# Reshaping a nanobody against a hemerythrin-like domain

Our target was a hemerythrin-like domain-containing protein from Actinomycetota, possibly a single domain of the full protein. The site was a largely helical surface that mixed nonpolar and charged side chains.

The target sequence: MSLVQWSDDLKTGVCGVDCQHKALIRMLSGLYSIAEKSQDREVVSEAASLLADFVVEHFQCEEKTMRDIVYPAYESHKKQHDEFACKVAEIVQHFDESGDNGSLTTSVQSYMVPWLIEHFTKTDKEMAGFIAGGPSGKAA

The starting nanobody: DVQLVESGGGLVQPGGSLRLSCAASESGVRLKVVAWYRQGPGEQRELVAVIFSEEHLMYADSVKGRFTISRDNAKNMVYLLMSNLRPEDTAVYYCNRSIRGPWGQGTQVTVSS

In silico complex, binder last:
Amino acid sequence: MSLVQWSDDLKTGVCGVDCQHKALIRMLSGLYSIAEKSQDREVVSEAASLLADFVVEHFQCEEKTMRDIVYPAYESHKKQHDEFACKVAEIVQHFDESGDNGSLTTSVQSYMVPWLIEHFTKTDKEMAGFIAGGPSGKAA
Amino acid sequence: DVQLVESGGGLVQPGGSLRLSCAASESGVRLKVVAWYRQGPGEQRELVAVIFSEEHLMYADSVKGRFTISRDNAKNMVYLLMSNLRPEDTAVYYCNRSIRGPWGQGTQVTVSS
Repeated sequence: MSLVQWSDDLKTGVCGVDCQHKALIRMLSGLYSIAEKSQDREVVSEAASLLADFVVEHFQCEEKTMRDIVYPAYESHKKQHDEFACKVAEIVQHFDESGDNGSLTTSVQSYMVPWLIEHFTKTDKEMAGFIAGGPSGKAA
Repeated sequence: DVQLVESGGGLVQPGGSLRLSCAASESGVRLKVVAWYRQGPGEQRELVAVIFSEEHLMYADSVKGRFTISRDNAKNMVYLLMSNLRPEDTAVYYCNRSIRGPWGQGTQVTVSS
């Protein structure tokens, strides 16, 4: 059963963003697979923490880009980032407290995957469109 | 959080091989989930490979089939075996348990054309 796979439909056209989006998709699928199969609570916890850290780092990279180009919708885009990162941290903490692999896999499948797909295909594509539509693709 | 130490980089011809090593800087830390990253000149840091367990490995598409991540539990080491190296693999390579840091100095890999 495939949780989620990268497809060209997810491309924003911004190479650095697309590379990080691919990594997020692969990490999410990896975490899901490990949570389904592994009896080692520490491995699952470390994998979940790695995903959470990568989410924060990725969002910070996008936010830096948005600040550098003075992106008009920066605040609303960042608000989505902050809300998702906070929820991911809650999910990881819940697993660290409970050891409940089933709750973790449900959160990945029912919350994280749909959220990321929506964010990639709408919010991040809007940002990518602004980047492409600027003066020769760079801020003056 | 514990800084990890990278080693094993160097200058290599295209098509060559290198094995990078990743160790904890403190003896009380067991390496379980470890990721390798790389950063080329002027580029953003890119995830290369992750070892979650011996049975669960992840690779970036650009290195799949050429790089192998592994762990030696007895030595408490994680390795990245890089084969069939290309000029595009030139970068500083880092290993980490947490992308947020602290980061080590990294190890330079240079593939000369």

Residues were numbered sequentially along each chain, without an antibody scheme. Every structure and outcome here was computed, with the predicted interface deciding each comparison and nothing measured in an assay. Each round began from the best design so far, the incumbent.

## Round 1: S98R and I99L

We began in the binder's CDR3, where S98 hydrogen-bonded to target D53 and I99 lay against target D53, F54 and E57. With both replaced, predicted binding was stronger, and this design became the incumbent.

R98 formed a salt bridge with D53 and touched target S49. L99 kept the old contacts and added a backbone hydrogen bond to D53, while binder M58 reached target A23. The charge pairing plausibly helped, but this round could not apportion credit.

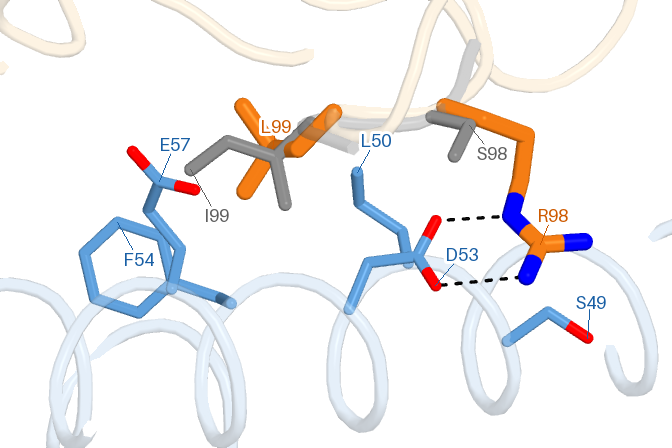
S98R and I99L near target S49, D53, F54 and E57, with old side chains gray, new ones orange and target residues blue. Here and below, any dashes link polar atoms that lie close in one sampled model; the text counts only contacts that most of the models share.

## Round 2: L57V

Binder L57, in CDR2, had no lasting contact with the target. Valine left predicted binding about the same, and the incumbent stayed. V57 made no lasting contact either, so side-chain size probably mattered little here.

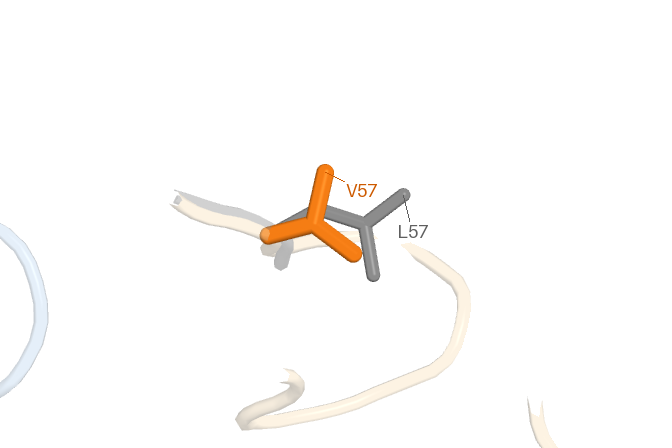
L57V, with no target residue near enough to draw.

## Round 3: R98H

Next, histidine replaced binder R98, which touched target S49 and paired with D53. Predicted binding weakened, so arginine remained.

H98 only grazed those residues, although binder V50 and H56 gained contacts with target L50 and S33, respectively. Shorter and mostly uncharged, histidine was probably a poor substitute in the salt bridge.

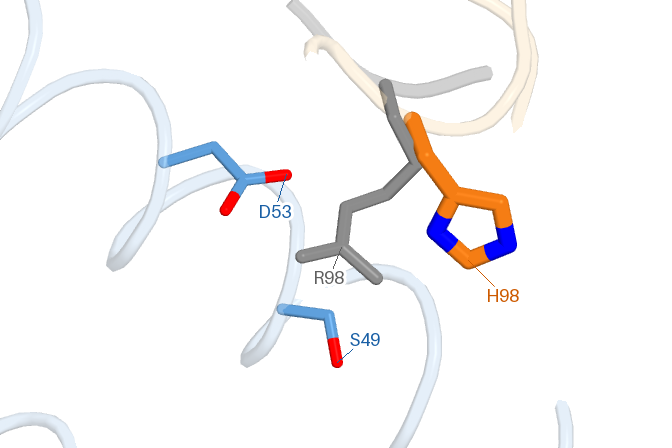
R98H beside target S49 and D53.

## Round 4: V50F

In CDR2, binder V50 just brushed target M27 and L50. Phenylalanine made predicted binding much stronger and gave us a new incumbent.

F50 rested against target R26 and M27. Binder H56 gained contact with target S33, while binder D61 lost its salt bridge to R26. The ring likely filled space that valine could not, where methionine and arginine both offered good surfaces for an aromatic group.

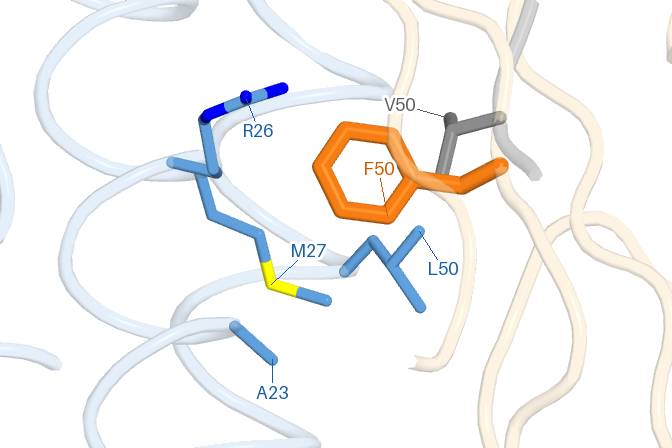
V50F among target A23, R26, M27 and L50.

## Round 5: L99T

Binder L99 touched target D53, F54 and E57, with its backbone hydrogen-bonded to D53. Threonine brought no real change in predicted binding, and we kept leucine.

T99 preserved all those interactions. Binder F52 also reached target L50, and binder R100 paired with D53, without net benefit. Apparently leucine's full nonpolar bulk was dispensable.

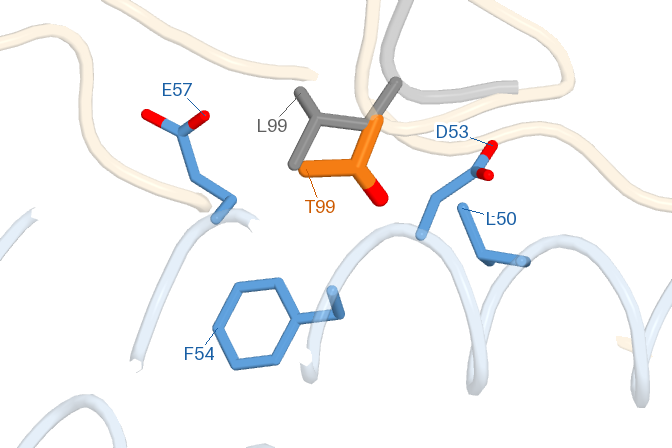
L99T near target L50, D53, F54 and E57.

## Round 6: R97I

Binder R97, in CDR3, formed a salt bridge with target E46. With isoleucine there, predicted binding was much weaker, and the incumbent stood.

I97 still touched E46 but could not complement its charge, the likely cause. Binder R98 also lost contact with target S49, while binder F52 gained target L50.

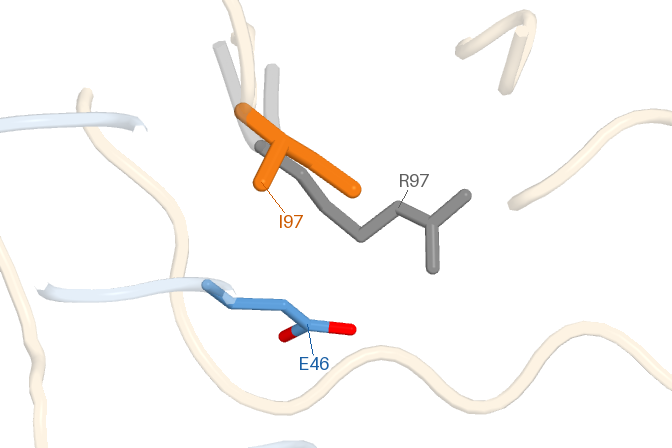
R97I beside target E46.

## Round 7: K32H and M58E

In CDR1, binder K32 made salt bridges with target D40 and E42 and touched V43. In CDR2, M58 lay against target A23 and R26. The double replacement left predicted binding roughly level and was not carried forward.

H32 touched target V43 and E46 without the old salt bridges, and binder V33 lost V43. E58 gave up A23 but formed a salt bridge with R26. Gains and losses may have cancelled, though neither replacement was tried alone.

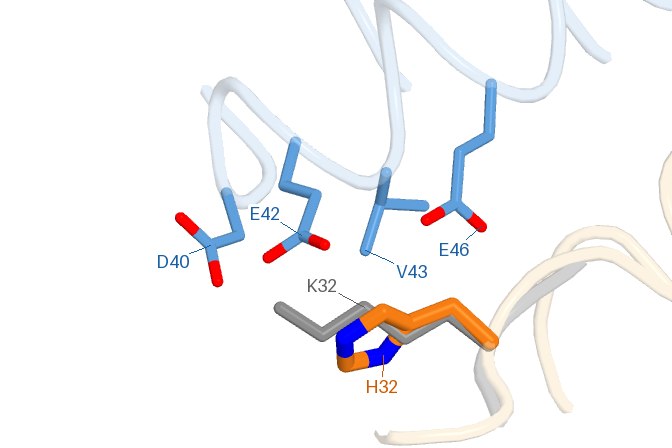
K32H near target D40, E42, V43 and E46.

## Round 8: F52N and L99F

Binder F52, in CDR2, covered target M27, G30 and A47, while binder L99 sat against target D53, F54 and E57. Predicted binding fell sharply with this pair, and both replacements were dropped.

The binder could no longer be placed reliably, leaving no contacts to interpret. Lost nonpolar packing at 52, crowding at 99, or both could have been responsible.

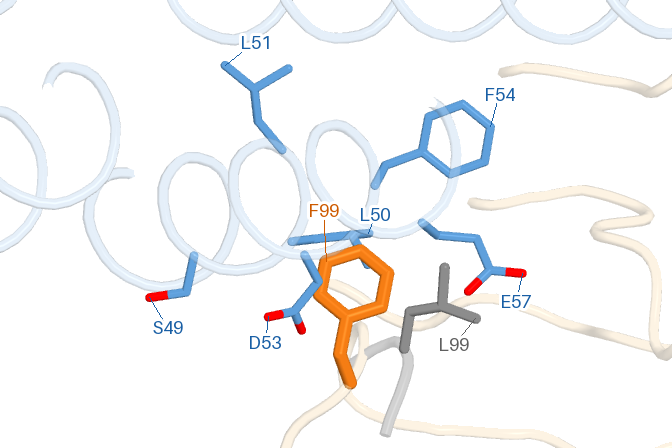
L99F, laid onto the incumbent's pose, near target L50, D53, F54 and E57.

## Round 9: L99N

What about asparagine where binder L99 met target D53, F54 and E57? Predicted binding hardly moved, and leucine stayed.

N99 kept its contact and backbone hydrogen bond with D53 but let go of F54 and E57. That suggested those latter contacts contributed little.

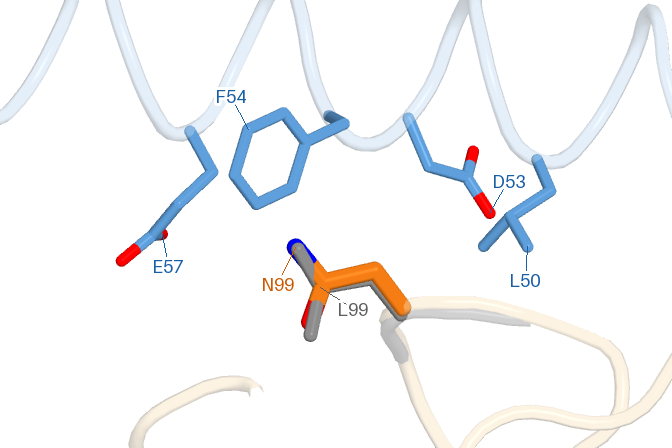
L99N alongside target L50, D53, F54 and E57.

## Round 10: V33A

Binder V33, in CDR1, nestled among target V43, E46 and A47, with a backbone hydrogen bond to E46. Alanine gave far weaker predicted binding, so valine was retained.

A33 kept the hydrogen bond and its contacts with E46 and A47, but lost V43. Binder F52 gained target L50. Valine's branches probably supplied a close fit that a methyl group could not.

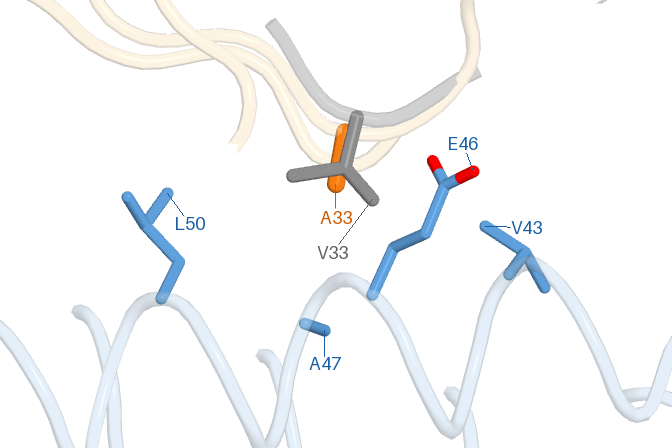
V33A among target V43, E46, A47 and L50.

## Round 11: F50R

Arginine then replaced binder F50, whose ring lay against target R26 and M27. The result was much weaker predicted binding, and the incumbent held.

No dependable arrangement of the complex emerged. A positive charge beside R26, together with the loss of the ring's packing, offered a plausible explanation.

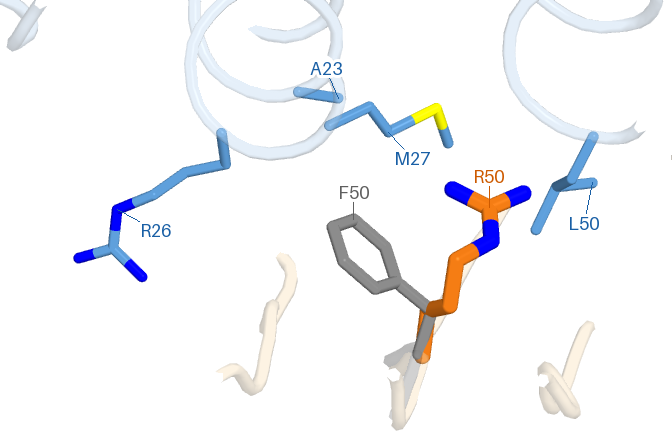
F50R, laid onto the incumbent's pose, near target A23, R26, M27 and L50.

## Round 12: L99K

We returned to binder L99, against target D53, F54 and E57, this time with lysine. Predicted binding weakened greatly, and the replacement was discarded.

You might have expected the nearby acids to welcome lysine, but the binder's placement became uncertain, so contacts could not explain the result. Perhaps a long, charged side chain fitted poorly where compact, neutral ones had been tolerated.

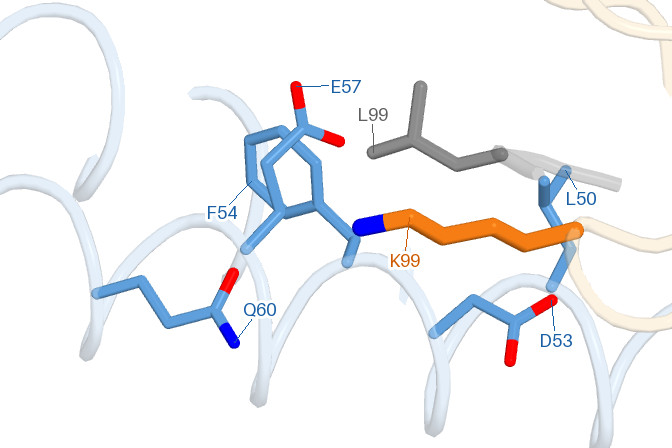
L99K near target L50, D53, F54, E57 and Q60.

## Round 13: F52W

Binder F52, over target M27, G30 and A47, became tryptophan. Predicted binding was far weaker, so phenylalanine stayed.

W52 kept those contacts and added target L31, I34 and L50, while binder R100 paired with target D53. However, binder F50 lost target R26, and binder M58 lost target A23. The larger ring may have displaced its neighbours, a reminder that more contact need not mean a better fit.

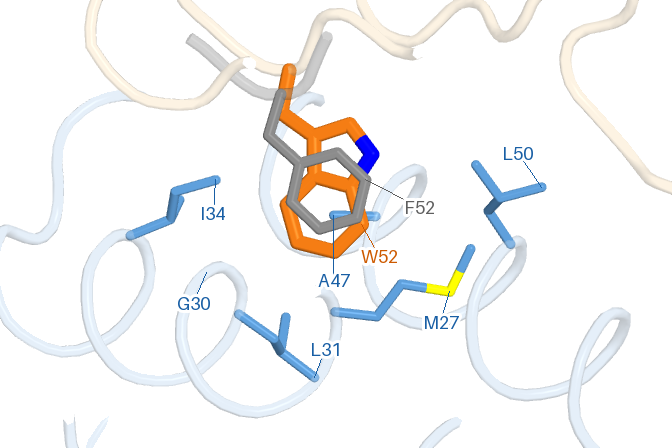
F52W among target M27, G30, L31, I34, A47 and L50.

## Round 14: R97A

Now alanine replaced binder R97, the salt-bridge partner of target E46. Predicted binding dropped steeply, and we kept arginine.

A97 scarcely reached target E46 and L50, although binder F52 picked up L50. Since both isoleucine and alanine fell short, this position probably needed arginine's charge and reach.

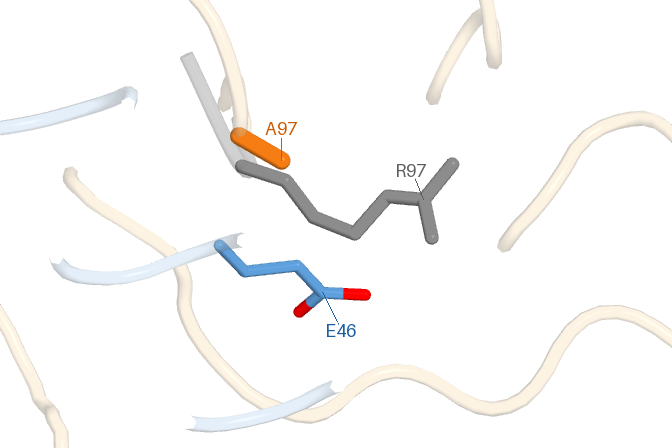
R97A beside target E46.

## Round 15: M58F

Binder M58 touched target A23 and R26. Phenylalanine strengthened predicted binding, and this variant became the incumbent.

F58 retained those contacts and extended to target K22, although binder V33 lost target V43. The broad ring probably suited A23 and the hydrocarbon portions of K22 and R26.

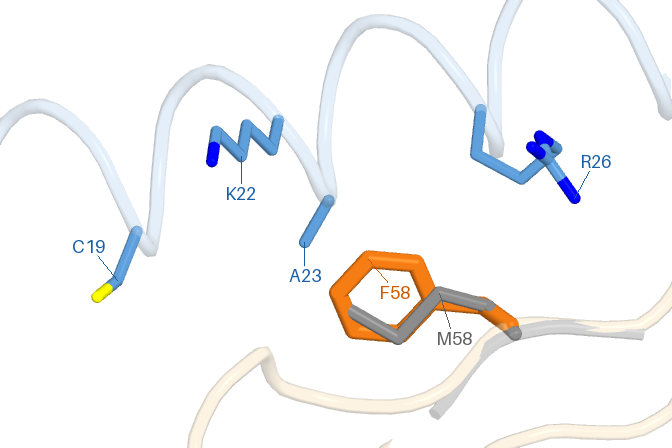
M58F near target C19, K22, A23 and R26.

## Round 16: F58Q

Glutamine replaced binder F58, which spanned target K22, A23 and R26. Predicted binding became much weaker, leaving the incumbent in place.

Q58 touched only R26. A backbone hydrogen bond to R26 shifted from binder L57 to Y59, binder D61 paired with R26, and binder V33 regained target V43. Lost nonpolar coverage likely outweighed these gains. Glutamate had also touched only R26 in round 7, but its salt bridge, or the accompanying replacement, may have compensated.

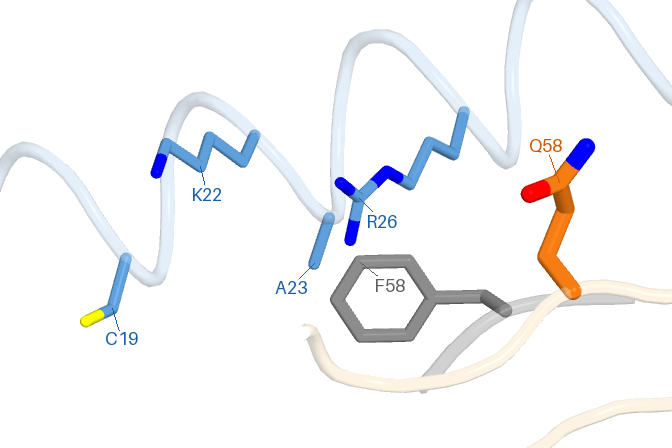
F58Q near target C19, K22, A23 and R26.

## What this target wanted from a binder

The best design came from round 15 and carried V50F, M58F, S98R and I99L. Its predicted binding was much stronger than that of the starting nanobody, and its interface was modelled with confidence.

The final sequence: DVQLVESGGGLVQPGGSLRLSCAASESGVRLKVVAWYRQGPGEQRELVAFIFSEEHLFYADSVKGRFTISRDNAKNMVYLLMSNLRPEDTAVYYCNRRLRGPWGQGTQVTVSS

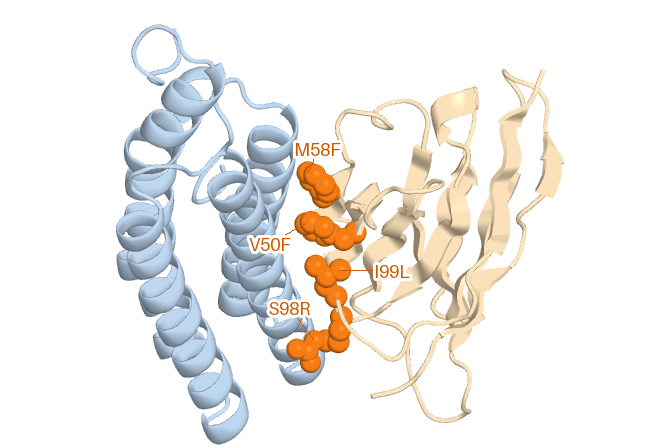
The final complex, with the target pale blue, the binder pale orange and side chains differing from the start as orange spheres.

In the binder's CDR2, the predictions favored phenylalanines: F50 against target R26 and M27, F52 over M27, G30 and A47, and F58 along K22, A23 and R26. In CDR3, they favored long, positive side chains, with R97 meeting target E46 and R98 meeting target D53. In CDR1, they preferred branched V33 beside target E46 and A47. Binder position 99 accepted leucine, threonine or asparagine, each keeping the backbone hydrogen bond to D53.

The predictions argued against removing either arginine, shrinking V33, enlarging F52 to tryptophan, or introducing arginine at 50, glutamine at 58 or lysine at 99. Neither extra bulk nor a nearby opposite charge was enough by itself to strengthen predicted binding.